The target was a YbaB/EbfC family DNA-binding protein from Nocardiaceae.

Target sequence: MNEMDRIMELAKHRTGLLQDAVDGVNALRVVVSSEGGIVTATVDGLGALVDLRVTDAITAMNSRTVAALTVATIHQAVQQSNDQRERLVSELRVALKQT

Starting minibinder sequence: SSAEEIEIIKASDEAAFDEYLEESPKLKALVKSISKDKDGNLVITFRYKSKAEKILILAGMAAFAALVDMPGLKPAFPTSEFLDRKVKNALADN

Predicted starting complex, target first:
């Protein structure tokens, strides 16, 4: 195997690792529910809010309490998404060092 | 006549809320008035006639609070579609 072939195969392998990590992040979905299941938030691997579910229990709640519960639930989902994304990035970094 | 009212106070600039309402026409339709209190907070009065409309107001204002309090947070789809689906889902869970 000549040096040109080796360089091209390494570049192809590293590109595949990068694409796998991108695919992994794009597939991430984090679902977090508040106590009692009153609010449920779903966040993707980039931290975007994909879904927010509420139950009719909120109609008996103070509006400030509903807002605070919703913000806390989404914040937890975003934090977990950030953590999972960082793990994928760390795994990519390790894999790239081994090439 | 049988409409009920709810007052919600939120620390936010008027332009951000106006933009949010433009993307949320069903929520905008429930707004009776918007003013400011002495501290500069938005004071929004809504009118509703049904449980579904009350859910929309509470969920819509909670979603707005998240957008204001978490800079960089974005819905993955248009806000009006998002809110319509949340009200339907909440009512279906009964």
């Amino acid at each position: 195997m000549n040096e040109m072939d080796r360089i091209m195969e390494l570049a192809k392998h590293r590109t595949g690792l990068l694409q796998d990590a991108v695919d992994g992040v794009n597939a991430l979905r984090v679902v977090v529910s508040s106590e009692g299941g009153i609010v449920t938030a779903t966040v993707d691997g980039l931290g975007a809010l994909v879904d927010l579910r509420v139950t009719d229990a909120i109609t008996a709640m103070n509006s400030r309490t509903v807002a605070a519960l919703t913000v806390a639930t989404i914040h937890q989902a975003v934090q977990q998404s950030n953590d999972q994304r960082e793990r994928l990035v760390s795994e990519l970094r390790v894999a790239l060092k081994q090439t | 006549s049988s409409a009920e009212e709810i007052e919600i106070i939120k620390a936010s600039d008027e332009a951000a809320f106006d933009e949010y309402l433009e993307e949320s026409p069903k929520l905008k339709a429930l707004v009776k008035s918007i003013s400011k209190d002495k501290d500069g907070n938005l004071v929004i009065t809504f009118r509703y006639k049904s449980k579904a409309e009350k859910i929309l107001i509470l969920a819509g204002m909670a979603a707005f609070a998240a957008l204001v309090d978490m800079p960089g947070l974005k819905p993955a789809f248009p806000t009006s579609e998002f809110l319509d689906r949340k009200v339907k889902n909440a009512l279906a869970d009964n």

All structures and binding effects described here were computed by a model, and none was measured.

## Candidate 1: Leu73→Val

As a result of Leu73→Val in the binder, predicted affinity fell far below that of the starting design. Both side chains reached from a loop to target Ile74, so the contacts alone did not explain the loss. Valine is shorter and branches closer to the backbone, which may have spoiled the fit.

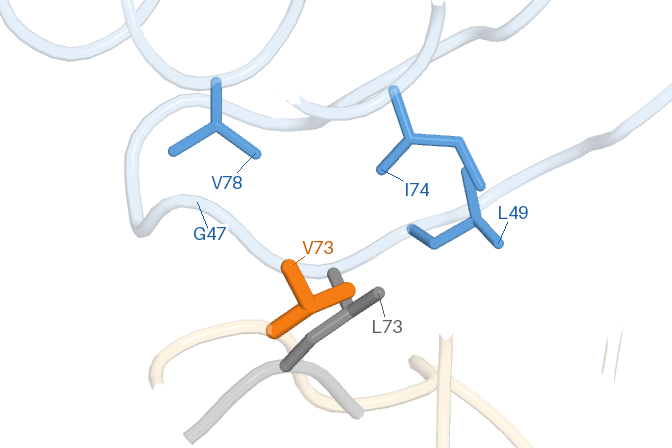
Binder Leu73→Val, with the old side chain in gray, the new one in orange, and target Gly47, Leu49, Ile74 and Val78 in blue. These views use one predicted model apiece and draw its polar contacts as dashes; the discussion ignores those that don't recur across predictions.

## Candidate 2: Lys51→Glu

In the predictions, Lys51→Glu appeared to compromise binding severely. Lys51, in the binder's third helix, had formed a salt bridge with target Asp56, whereas the glutamate variant could not be placed reliably on the target. Reversing the charge probably turned attraction into repulsion.

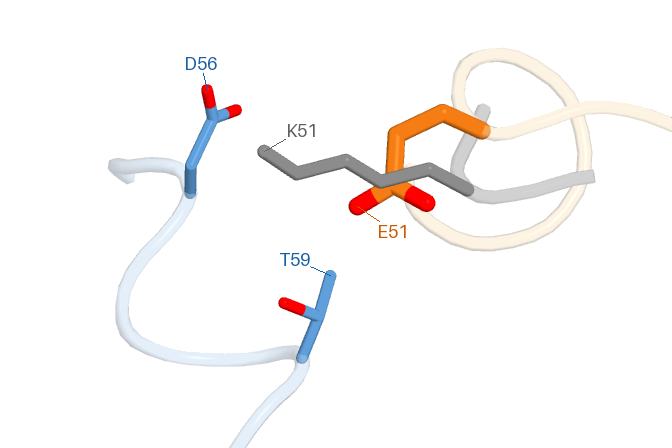
Binder Lys51→Glu beside target Asp56 and Thr59.

## Candidate 3: Lys51→Glu and Phe77→Trp

The variant with Lys51→Glu and Phe77→Trp was expected to bind much more weakly than the running best. Binder Phe77 had rested against target Val50, but no dependable structure showed what the larger tryptophan did there. The charge reversal near target Asp56 had already been costly alone, so the tryptophan could not be judged.

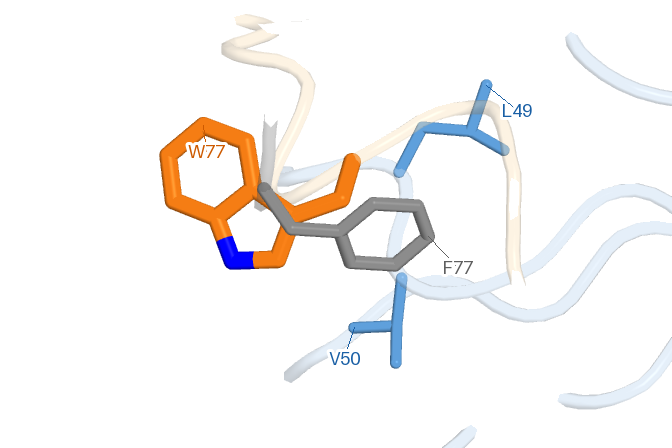
Binder Phe77→Trp beside target Leu49 and Val50.

## Candidate 4: Leu73→Met and Lys74→His

For Leu73→Met with Lys74→His, the verdict was far worse predicted binding. Binder Leu73 had contacted target Ile74, and the backbone of binder Lys74 had hydrogen-bonded to that of target Leu49. With both replaced, the binding arrangement became uncertain. Either substitution could have disturbed the loop.

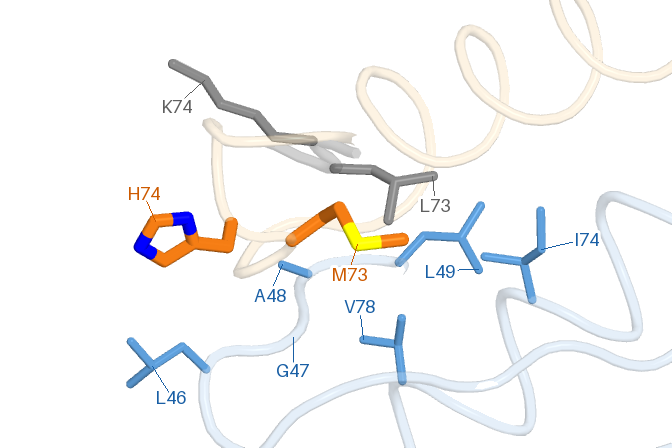
Binder Leu73→Met and Lys74→His with target Leu46 through Leu49, Ile74 and Val78.

## Candidate 5: Leu73→Val and Asp93→Glu

As a result of Leu73→Val and Asp93→Glu, much of the predicted affinity was lost. Binder Val73 only grazed target Gly47, Leu49, Ile74 and Val78, and binder Ala62 lost contact with target Val66. In the binder's fourth helix, Glu93 formed a salt bridge with target Arg53, where the aspartate had lacked a steady partner. That pairing apparently could not offset the valine.

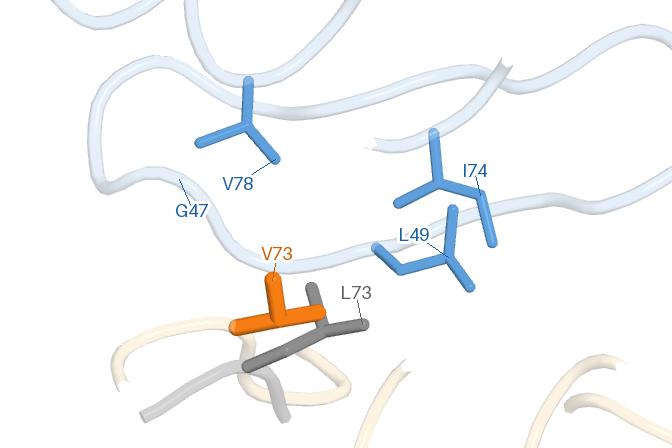
Binder Leu73→Val among target Gly47, Leu49, Ile74 and Val78.

## Candidate 6: Met70→Gln and Arg85→Lys

According to the calculation, Met70→Gln with Arg85→Lys appeared to weaken binding greatly. Binder Met70 had lain against target Ile74, His75 and Val78, while binder Arg85 had brushed target Val50 and Asp51. The new complex was too uncertain to interpret, and neither substitution was tested alone.

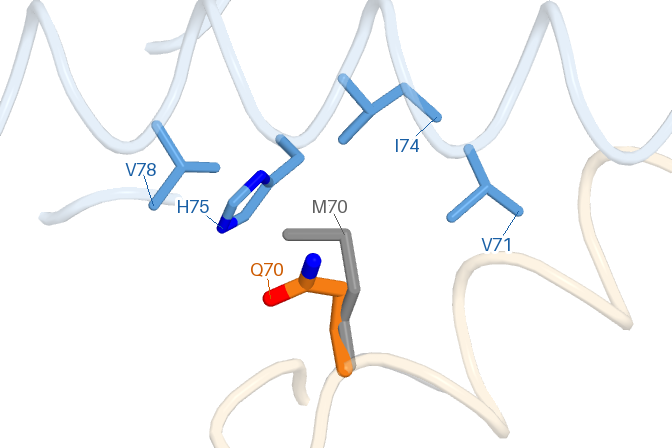
Binder Met70→Gln, superimposed on the earlier design's pose, near target Val71, Ile74, His75 and Val78.

## Candidate 7: Ala63→Leu

The Ala63→Leu variant was predicted to bind much more strongly than the running best and took its place. The alanine, in the binder's third helix, had made no steady target contact, and the leucine only lightly touched target Leu49. Elsewhere, however, binder Asp69 came against target Val71, and binder Arg85 gained a salt bridge with target Asp51. The larger hydrophobic side chain may have filled spare space and helped its surroundings settle onto the target, so a substitution's own contacts need not tell the whole story.

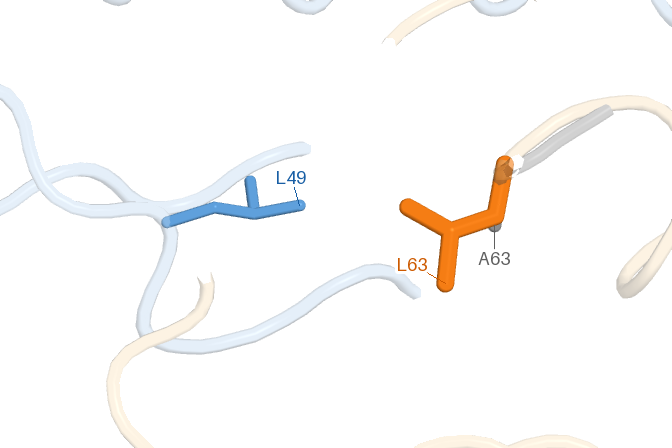
Binder Ala63→Leu beside target Leu49.

## Candidate 8: Ala66→Leu and Arg85→Lys

Adding Ala66→Leu and Arg85→Lys came down to this: modelled binding was far worse. Binder Leu66 pressed against target Val71 and Ile74, which alanine had only skimmed, but binder Lys85 did not keep the salt bridge with target Asp51. Binder Asp69, Met70 and Phe82 lost contact with target Val71, Ile74 and Leu49, respectively, although binder Phe77 picked up the last of these. The leucine may have crowded its neighbours, or the lost bridge may have mattered more.

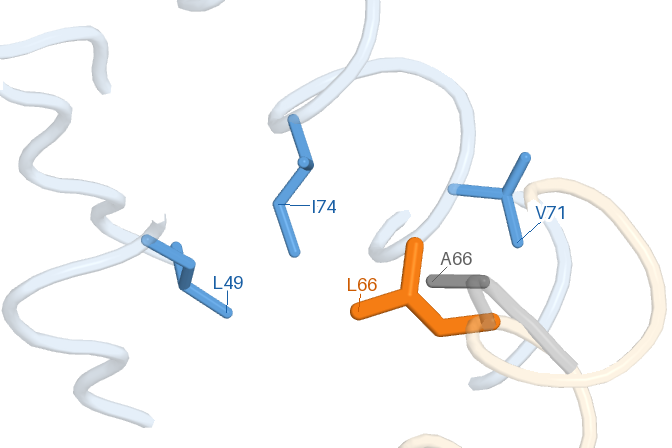
Binder Ala66→Leu with target Leu49, Val71 and Ile74.

## Candidate 9: Ala90→Arg

With Ala90→Arg, predicted affinity was essentially neither gained nor lost, and the running best stood. The alanine, in the binder's fourth helix, had touched target Val54 and Thr55, whereas arginine found no steady partner. Binder Lys86 lost its packing and hydrogen bond with target Leu52, while binder Lys51 gained contact with target Thr59. This region seemed to tolerate some rearrangement.

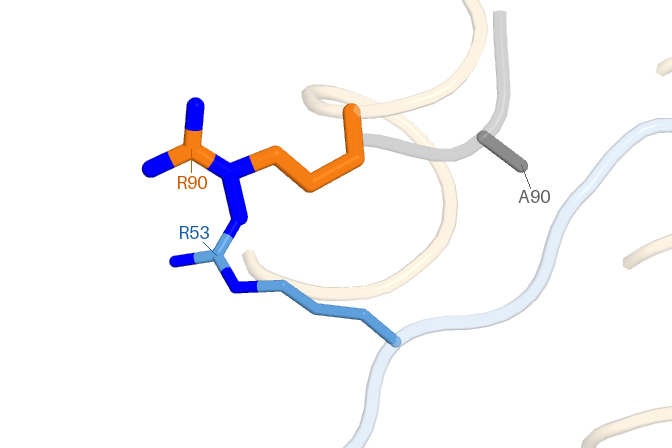
Binder Ala90→Arg near target Arg53, with the old binder superimposed on the new pose.

## Candidate 10: Lys51→Ala and Ala66→Gly

In the model, Lys51→Ala with Ala66→Gly appeared to compromise binding badly. Binder Ala51 lost the salt bridge with target Asp56, while binder Gly66, like alanine, just grazed target Val71 and Ile74. Packing also shifted elsewhere, with both gains and losses. The outcome fitted a need for positive charge at binder position 51, but glycine can destabilize a helix and may have shared the blame.

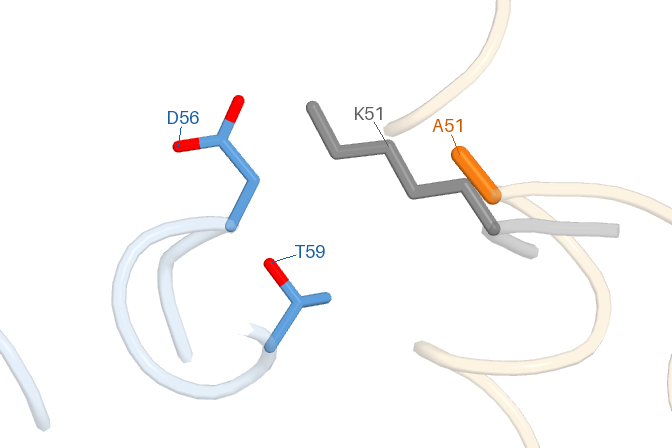
Binder Lys51→Ala beside target Asp56 and Thr59.

## Candidate 11: Met70→Glu and Pro75→Leu

The variant with Met70→Glu and Pro75→Leu was expected to bind more strongly than the running best, and both substitutions were carried forward alongside Leu63. Binder Glu70 gave up methionine's contacts with target Val71 and Ile74 but stayed against target His75 and formed a hydrogen bond to it. Binder Leu75 settled against target Leu49, which proline had scarcely reached. The polar pairing, the added hydrophobic contact or both may have helped, even though binder Lys86 lost its hydrogen bond to the backbone of target Leu52.

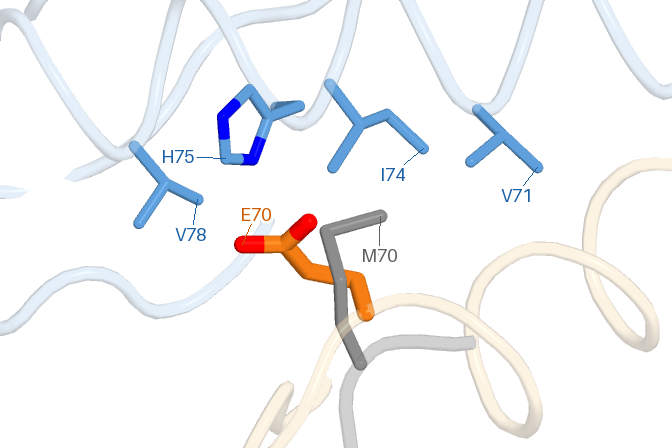
Binder Met70→Glu with target Val71, Ile74, His75 and Val78.

## Candidate 12: Asp93→Trp

The upshot of Asp93→Trp was about the same predicted binding, so it was not kept. The aspartate had by now formed a salt bridge with target Arg53, while tryptophan made no lasting contact. Binder Ala59 replaced binder Ala90 against target Val54, and binder Lys86 left target Leu52. The bridge therefore looked dispensable.

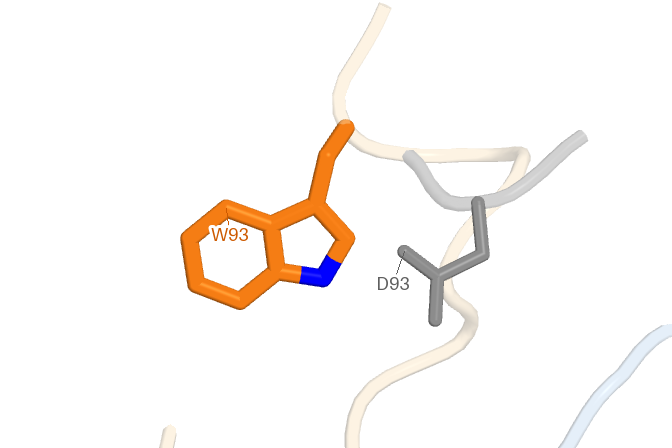
Binder Asp93→Trp, with the old binder superimposed on the new pose and no target residue near enough to draw.

## Candidate 13: Lys74→Trp

As a result of Lys74→Trp, predicted affinity dropped sharply. The tryptophan had no steady target contact, and binder positions 74 and 76 both lost their backbone hydrogen bonds with target Leu49. Binder Leu75 also left that residue, and binder Asp69 left target Val71. Backbone bonds still depend on side chains allowing the chain to line up, and the bulky ring probably disrupted that alignment.

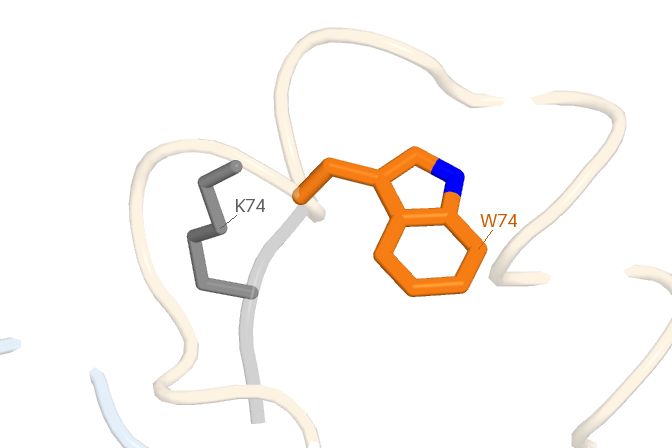
Binder Lys74→Trp, with the old binder overlaid on the new pose and no target residue within drawing range.

## Candidate 14: Ala90→His

By the prediction, Ala90→His appeared to be neutral, and it was not retained. Where alanine had touched target Val54 and Thr55, histidine lay against target Thr55 and Asp56 and hydrogen-bonded to target Asp56 and the backbone of target Val54. Such bonds replace bonds to water, which may explain why they brought no clear gain.

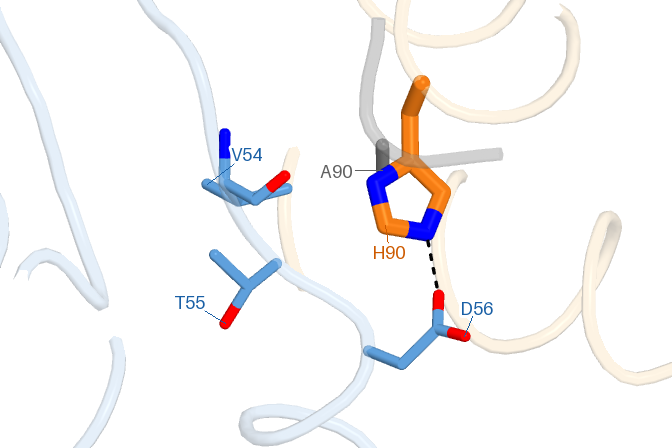
Binder Ala90→His with target Val54, Thr55 and Asp56.

## Candidate 15: Leu58→Asp and Phe82→Lys

The variant with Leu58→Asp and Phe82→Lys was predicted to bind far more weakly than the running best. Binder Leu58, in the third helix, had met target Ile58 and Ser63, and binder Phe82, in the fourth, had covered the target strand from Leu49 to Leu52. No trustworthy arrangement emerged for the variant. Burying charges against these largely hydrophobic patches was probably costly, though the separate effects remained unknown.

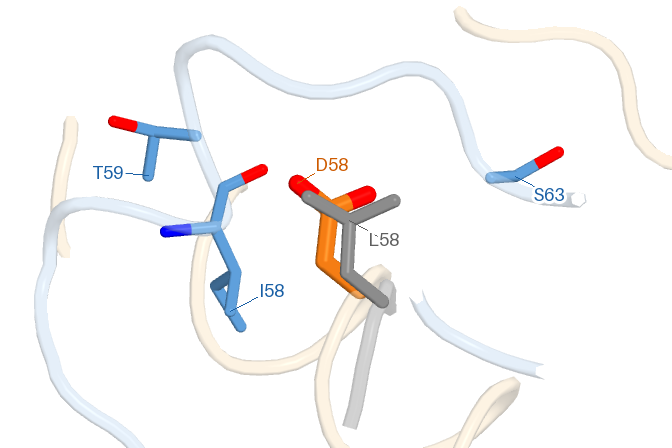
Binder Leu58→Asp, superimposed on the earlier design's pose, near target Ile58, Thr59 and Ser63.

## Candidate 16: Lys86→Leu

For Lys86→Leu, the story was simple: computed binding stayed about the same, and the running best remained. From the binder's fourth helix, leucine kept lysine's contact with target Leu52 and also reached target Val54. Binder Ala62 gained target Ala67, while binder Asp69 lost target Val71, changes that may have cancelled out.

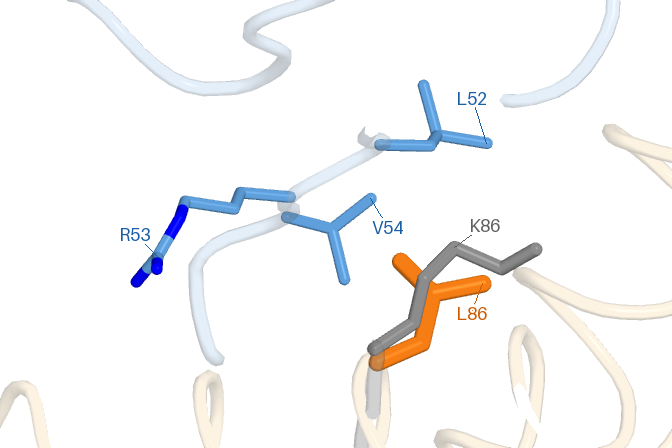
Binder Lys86→Leu with target Leu52, Arg53 and Val54.

## The overall best design

Candidate 11 was the best overall. It carried Ala63→Leu, Met70→Glu and Pro75→Leu, had a confidently modelled interface, and was predicted to bind far better than the start.

Final sequence: SSAEEIEIIKASDEAAFDEYLEESPKLKALVKSISKDKDGNLVITFRYKSKAEKILILAGMALFAALVDEPGLKLAFPTSEFLDRKVKNALADN

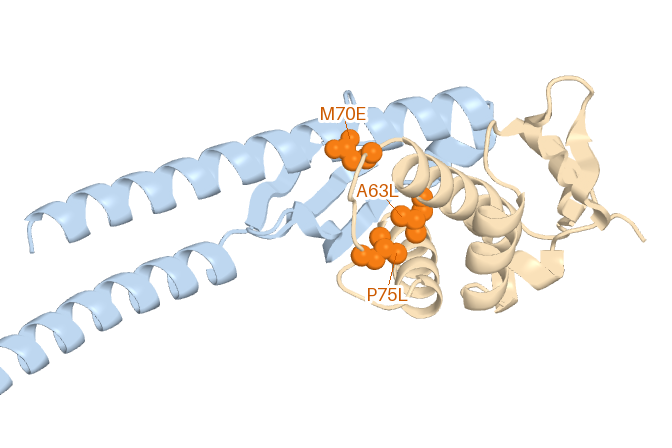
The final complex, with the target in pale blue, the binder in pale orange, and the side chains changed by Ala63→Leu, Met70→Glu and Pro75→Leu as orange spheres.

## What this target wanted from a binder

Along the target strand from Leu49 to Leu52, the predictions favored backbone pairing through binder Lys74 and Ala76, with hydrophobic cover from binder Leu75, Phe77 and Phe82. Leucine at nearby binder position 63 was the only gain traced to a single substitution.

Against the target helices, the favored design had leucines at binder positions 58 and 73, a small Ala62, and a positive Lys51 facing target Asp56. Binder Glu70 suited target His75, although its benefit was seen only together with Leu75. Binder positions 86, 90 and 93 accepted quite different side chains with little predicted effect.

The predictions argued against glutamate at binder position 51, valine at 73 and tryptophan at 74. Less directly, paired substitutions cautioned against charges at 58 and 82, resizing Ala66, and exchanging Arg85 for lysine.